# Minibinder substitutions against precorrin-2 dehydrogenase

The target was precorrin-2 dehydrogenase from Mammaliicoccus, possibly a single domain of it.

Target sequence: MYPIQLNLKGKHVVIIAGGKIAWRKFSKLKSEPCSIDVIAREFHEHFDTIQLTKHICLIQVDYQREHIAHADLIIIATNQPEK

Starting binder: SNFKIYLFDIYLGDMTSPGAIVIDEEDESKAKIFIFDKDDEDEEYSEEELEELAERFAEEFLN

Structure prediction before any mutation:
């Protein structure tokens, strides 16, 4: 596939799911200059170790469309994306 | 709504993931970028799988 490079400065990222896949993506993105919301019903224990800032939100809910309305990038971090 | 879907290898810092840019034909300012990832970094979705996923997520979550 054709490669593109993204610049996340000032962007809003939403990660769907709170498992091990989500943790790996969060860990690689937390140093980027973006805001991050993680939307999940349950969160993997590694998320207990993060320091929440004004740019990082863990939102424990069933997903709804409004959760990505302002997102520039959506990461579908699950082995079962059809759900 | 009608969507245009473009597949890319997306690079973010030291992260590389296959993904899609989904553009609403009526309002291109609402373009969204989706990354779909598997548990194993050595395994990737095929282009056909990525297109199907992007179409489903555009219909389910953006309509």
């Amino acid at each position: 596939m054709y490669p593109i490079q993204l610049n996340l400065k000032g962007k809003h990222v939403v990660i769907i799911a709170g498992g091990k896949i989500a943790w790996r993506k969060f860990s690689k993105l937390k140093s980027e200059p973006c805001s991050i919301d993680v939307i999940a019903r349950e969160f993997h224990e590694h998320f207990d170790t993060i320091q929440l800032t004004k740019h990082i939100c863990l939102i424990q809910v069933d997903y709804q469309r409004e959760h990505i309305a302002h997102a520039d990038l959506i990461i579908i971090a699950t082995n079962q994306p059809e759900k | 709504s009608n969507f245009k879907i473009y597949l890319f290898d997306i690079y973010l810092g030291d992260m590389t993931s296959p993904g899609a840019i989904v553009i609403d034909e009526e309002d291109e300012s609402k373009a969204k970028i989706f990354i779909f990832d598997k548990d194993d970094e050595d395994e990737e979705y095929s282009e056909e799988e990525l297109e199907e996923l992007a179409e489903r997520f555009a219909e389910e979550f953006l309509n």

All structures and binding changes were predicted by computation, and none was checked experimentally.

## 1. P18I/F34W

P18I/F34W was predicted to destabilize the complex greatly, so the starting binder remained the parent. In the binder's third strand, Trp34 lay against target Ile74 and Ile76 as phenylalanine had, gaining no partner for its extra bulk. In the second strand, Ile18 pressed more closely on target Met1, but nearby Ser17 lost its hydrogen bond to target Lys25. Either substitution may have disturbed the sheet.

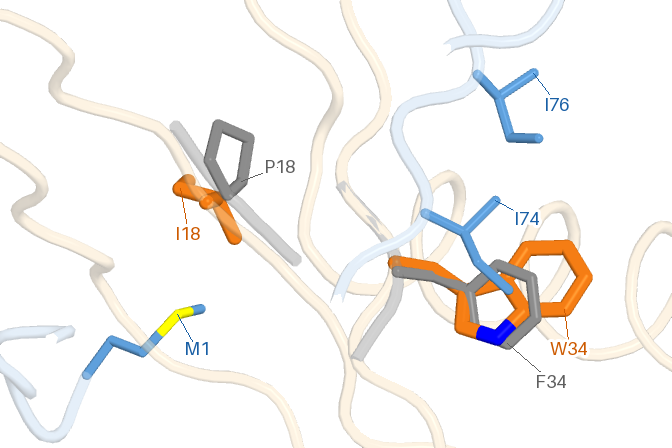
F34W and P18I beside target Met1, Ile74 and Ile76, with old side chains gray, new ones orange and target residues blue. Each close-up shows one of several predicted models, with close polar atoms joined by dashes; the description keeps to bonds found in a majority of the models.

## 2. F8A/Y11T/F57Y

F8A/Y11T/F57Y scored above the parent and replaced it. In the binder's first strand, Ala8 still touched target Tyr2 and Ile4, while Thr11 gave up packing on target Pro3 and Ile4 but preserved the backbone pairing. Binder Leu7 gained a backbone hydrogen bond to target Tyr2, so smaller side chains perhaps let the strands settle together. On the helix, Tyr57 kept target Ile76 but left Pro81.

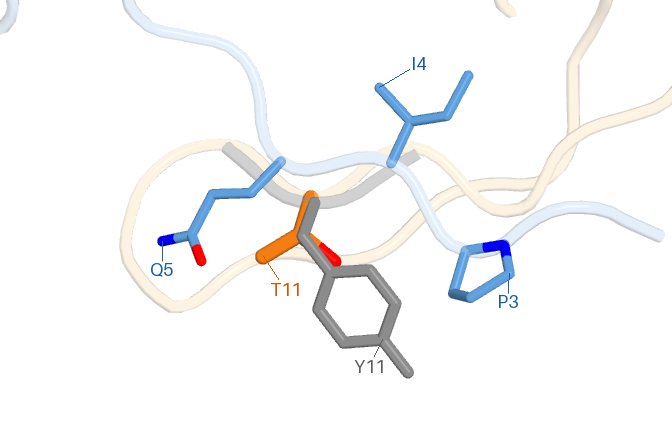
Y11T with target Pro3, Ile4 and Gln5.

## 3. L7F/A8D/E60L

The calculation disfavored L7F/A8D/E60L, which was dropped. Binder Phe7 only grazed target Met1 and lost leucine's backbone bond to target Tyr2. Asp8 placed a charge against hydrophobic target Met1 and Ile4, and helical Leu60 scarcely reached target Arg65. The first strand's pairing appeared to be fraying.

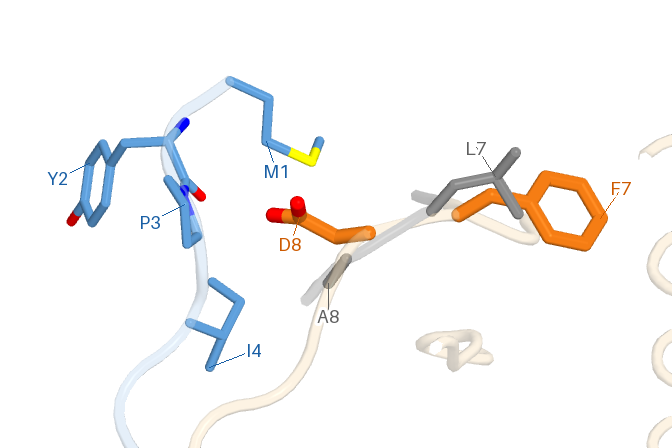
A8D and L7F near target Met1, Tyr2, Pro3 and Ile4.

## 4. S17W/Y57R

S17W/Y57R scored about level with the parent, which was kept. Binder Trp17 exchanged a hydrogen bond to target Lys25 for packing on target Lys25, Lys28 and Leu29. Arg57 retained target Ile76, reached Glu82 and hydrogen-bonded to the backbone of target Gln80 and Pro81. The added contacts brought no net predicted benefit.

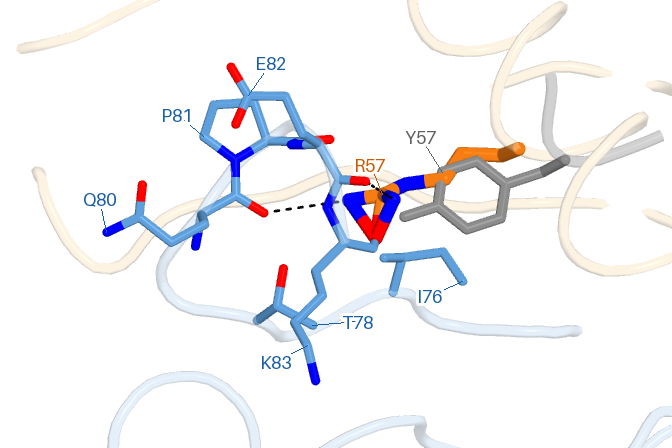
Y57R among target Ile76, Gln80, Pro81 and Glu82.

## 5. T11R/R56E

T11R/R56E was predicted to be harmless but no help, leaving the parent in place. Binder Arg11 added hydrogen bonding to target Gln5, while helical position 56 stayed peripheral despite its reversed charge. Binder residues 6 to 8 lost their hold on target Tyr2, possibly cancelling any gain.

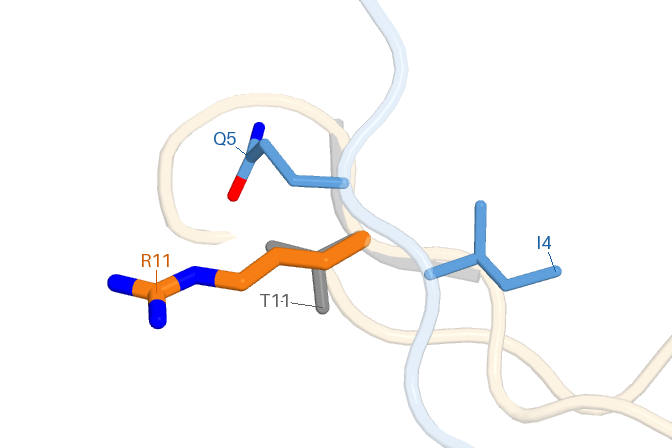
T11R beside target Ile4 and Gln5.

## 6. D9M/E47I

The calculation neither favored nor disfavored D9M/E47I, and it was not adopted. Binder Met9 kept the backbone pairing with target Tyr2 and Ile4 and added packing on target Met1. Helical Ile47 touched that methionine as glutamate had. More hydrophobic surroundings for target Met1 were apparently not enough.

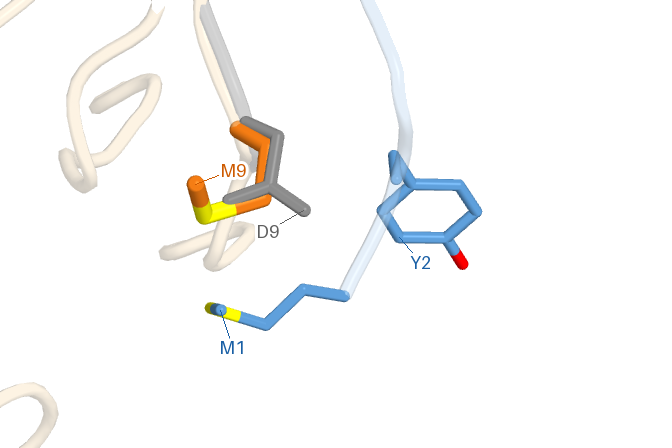
D9M with target Met1 and Tyr2.

## 7. I35V/Y57L/N63K

I35V/Y57L/N63K scored below the parent and was discarded. Binder Val35 maintained the third strand's pairing but, one carbon shorter, no longer reached target Leu73. Leu57 packed on target Ile76 and Pro81, and terminal Lys63 preserved the hydrogen bond to target Arg65. Thinner hydrophobic packing may have mattered, as may the first strand's loss of contacts with target Tyr2.

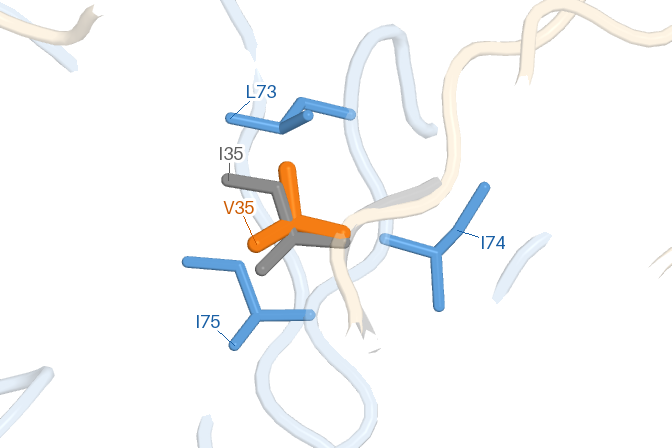
I35V against target Leu73, Ile74 and Ile75.

## 8. D39F/R56W/Y57D

D39F/R56W/Y57D was predicted to be harmful and was set aside. In the binder's loop, Phe39 lost aspartate's packing on target Ile21 and Asn79, and helical Trp56 found no lasting partner. Short, charged Asp57 hardly reached target Ile76, which binder Phe36 also left. Uncovering that isoleucine was a plausible cost.

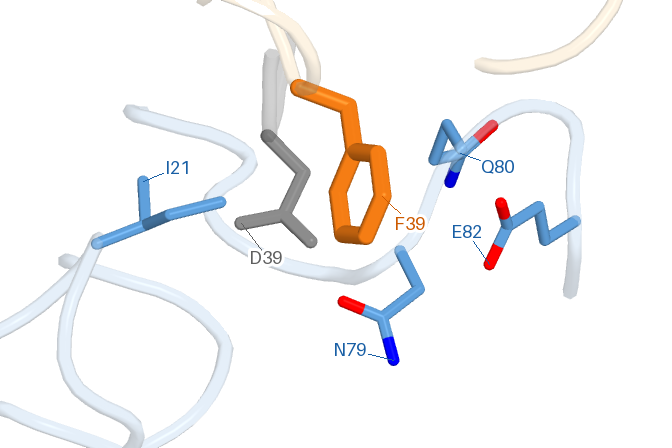
D39F near target Ile21, Asn79 and Gln80.

## 9. K32I/F36E

K32I/F36E was predicted to destabilize the complex, so the parent stood. Binder Lys32 had hydrogen-bonded to the backbone of target Ala69 and Ala71, which isoleucine's side chain cannot do. Ile32 instead packed on target Leu6 and Leu73, the usual partners of binder Ile33, suggesting that the strand had slipped by one residue. Glu36 formed salt bridges with target Arg24 and Lys25, but these apparently did not compensate.

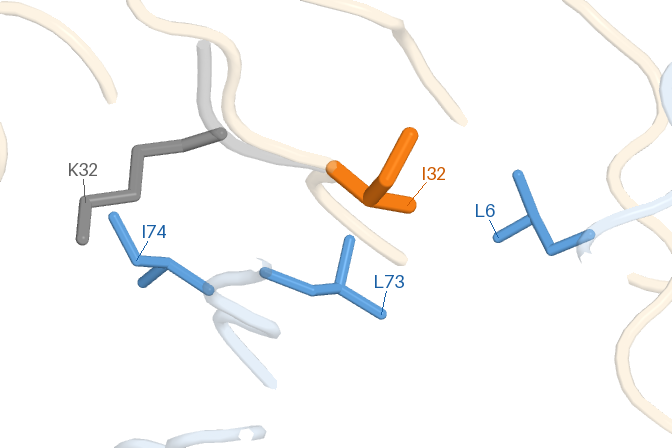
K32I with target Leu6, Leu73 and Ile74, the old binder superimposed on the new pose.

## 10. E47S/R56M/Y57L

The calculation disfavored E47S/R56M/Y57L, and none of these helix substitutions was kept. Binder Ser47 lost target Met1, which the larger glutamate and isoleucine had both reached. Met56 only brushed target Pro81, and Leu57 stayed on target Ile76. Binder Glu41 also lost its salt bridge to target Arg24. Leucine at 57 had now featured in two disfavored candidates, though never alone.

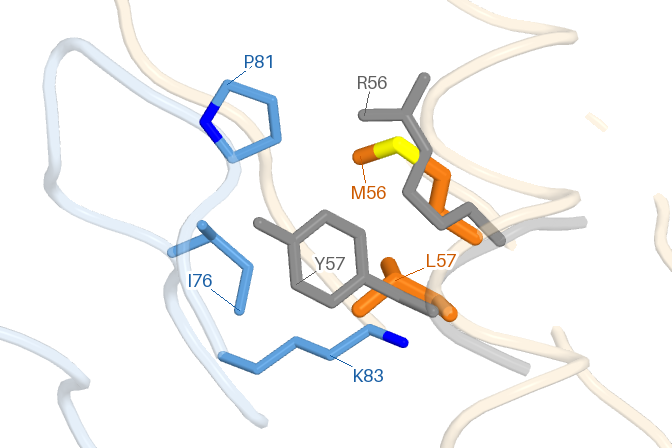
Y57L and R56M beside target Ile76, Pro81 and Lys83.

## 11. D9Y/F36W

Predicted to stabilize the complex, D9Y/F36W became the parent. Binder Tyr9 added packing on target Met1 without breaking the strand pairing, and Trp36 stayed on target Ile76. The binder's helix also engaged target Pro81, through Leu53 packing and a Tyr57 hydrogen bond to its backbone. Since Met9 had reached target Met1 in a neutral candidate, that contact alone seemed unlikely to explain the gain.

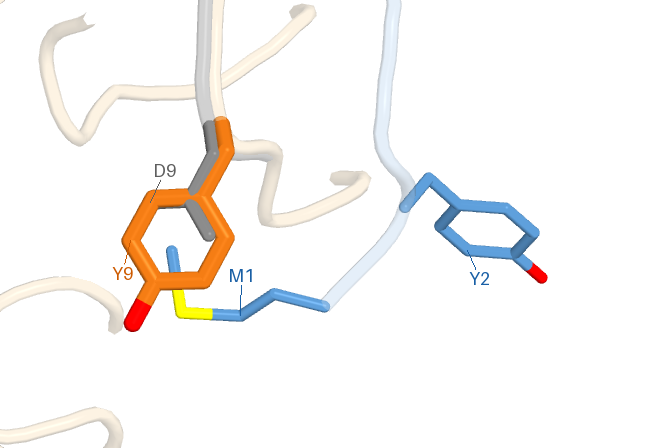
D9Y next to target Met1 and Tyr2.

## 12. A8R/F34Y/F61Y

A8R/F34Y/F61Y scored below the new parent and went no further. Binder Arg8 added contact with target Ile4, but Tyr34 lost target Ile76 and helical Tyr61 lost target Tyr63. The new hydroxyls may have suited this largely hydrophobic surface poorly, although the charge at position 8 could also have contributed.

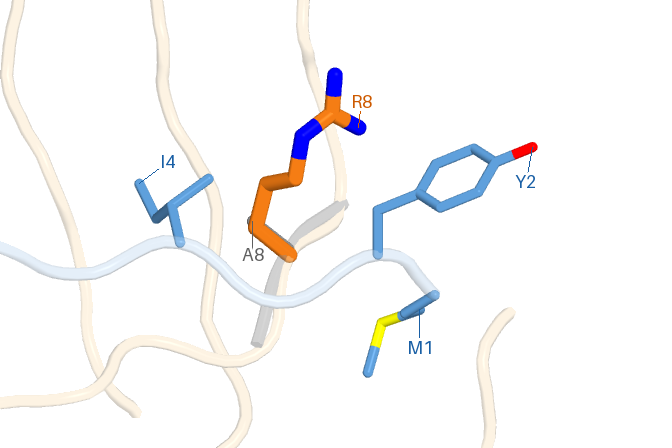
A8R with target Met1, Tyr2 and Ile4.

## 13. P18N/I21V/L62A

P18N/I21V/L62A was predicted to be harmful and was not retained. In the binder's second strand, Val21 drew back from target Ile4, while helical Ala62 lost a faint contact with target Ile68. Both smaller side chains probably loosened the packing. Binder Asn18 moved onto target Met1, as Ile18 had, again in a disfavored candidate.

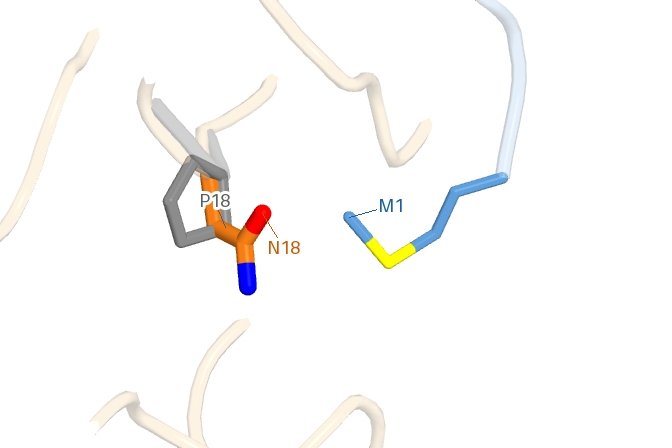
P18N beside target Met1.

## 14. Y6Q/K32W

Y6Q/K32W scored far below the parent, which stayed. Binder Gln6 kept little of tyrosine's packing on target Tyr2. Trp32 still touched target Ile74 but lost lysine's hydrogen bonds to the backbone of target Ile68, Ala69 and Ala71, and binder Ile33 came unpaired from target Asp72. Together with K32I, this suggested that lysine anchored the third strand, though neither candidate isolated it.

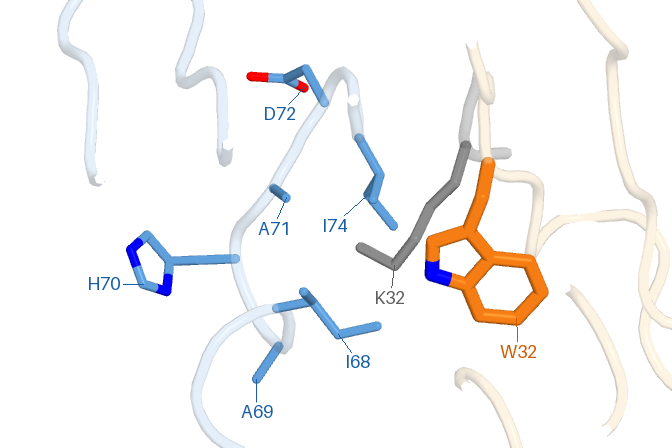
K32W near target Ile68, Ala69, Ala71, Asp72 and Ile74.

## 15. D39E/F61W

The calculation favored D39E/F61W, making it the parent. In the binder's loop, the longer Glu39 stayed on target Ile21 and gained a backbone hydrogen bond with target Arg24, in a basic region suited to an acidic residue. Helical Trp61 kept target Tyr63 but lost Ile68. These small shifts did not clearly explain the gain.

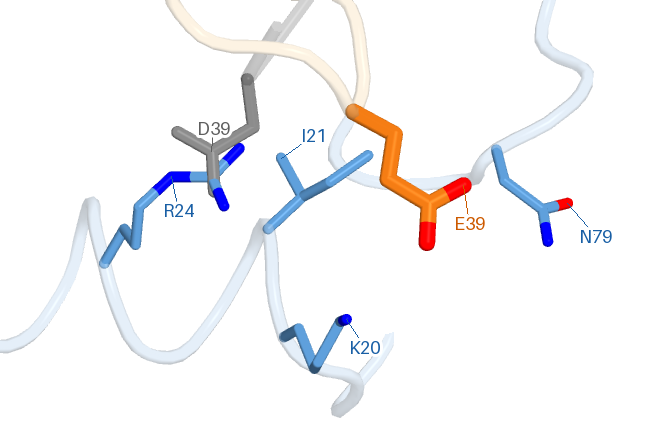
D39E among target Lys20, Ile21, Arg24 and Asn79.

## 16. W36F/D37L/E60D

W36F/D37L/E60D was predicted to be helpful and was carried forward. Binder Leu37 gave up a salt bridge with target Lys25, packed on target Ile21 and Lys25, and paired its backbone with target Ile76. This longer strand pairing plausibly outweighed the lost charge interaction. Restored Phe36 kept target Ile76 but left Pro81, while helical Asp60 added a hydrogen bond to target Tyr63 and packing on target Arg65.

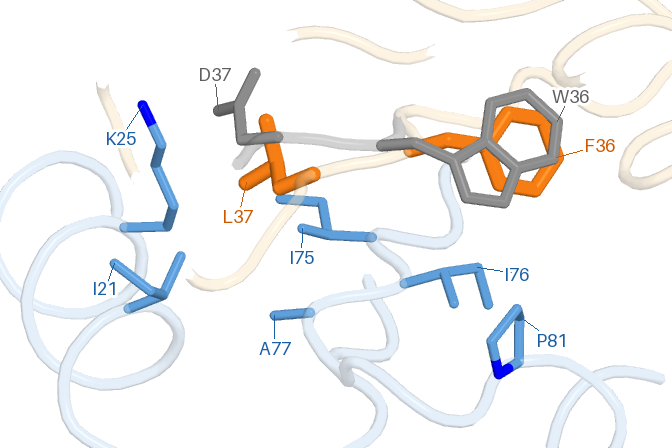
D37L and W36F with target Ile21, Lys25, Ile76 and Pro81.

## The resulting binder

Candidate 16 was the best overall and scored far above the starting binder, with a confidently predicted interface. It carried F8A/D9Y/Y11T/D37L/D39E/F57Y/E60D/F61W.

Final sequence: SNFKIYLAYITLGDMTSPGAIVIDEEDESKAKIFIFLKEDEDEEYSEEELEELAERYAEDWLN

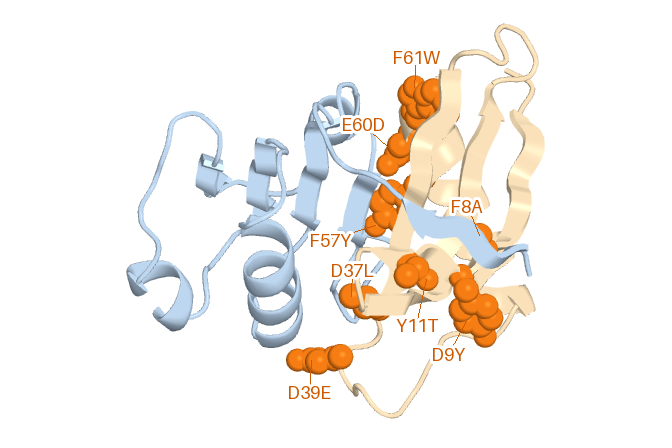
The final complex, with the target pale blue, the binder pale orange and side chains that differ from the start as orange spheres.

## What the predictions favored

The predictions favored backbone pairing along two target strands: binder residues 7 to 11 with target Tyr2 to Leu6, and binder residues 33 to 37 with target Asp72 to Ile76. Hydrophobic side chains filled in around them, notably binder Ile10, Leu12, Ile21, Ile33, Phe34, Ile35 and Leu37. Because substitutions came in groups, individual preferences remained inferences.

On the binder, the calculation favored lysine at 32 for the target's backbone, an aromatic residue at 36 over target Ile76, and tyrosine at 57, where arginine was tolerated. Small Ala8 and Thr11 sufficed, with Tyr6 and Tyr9 covering the target's N-terminus. Acidic residues at 39, 41 and 60 suited the edges near target Arg24 and Arg65.

Changes to avoid, by these predictions, were replacing binder Lys32 or Pro18, enlarging Phe34, putting charge at 8, shortening Ile21 or Ile35, and placing leucine or aspartate at 57. Extra contacts generally brought no predicted gain when strand pairing was lost.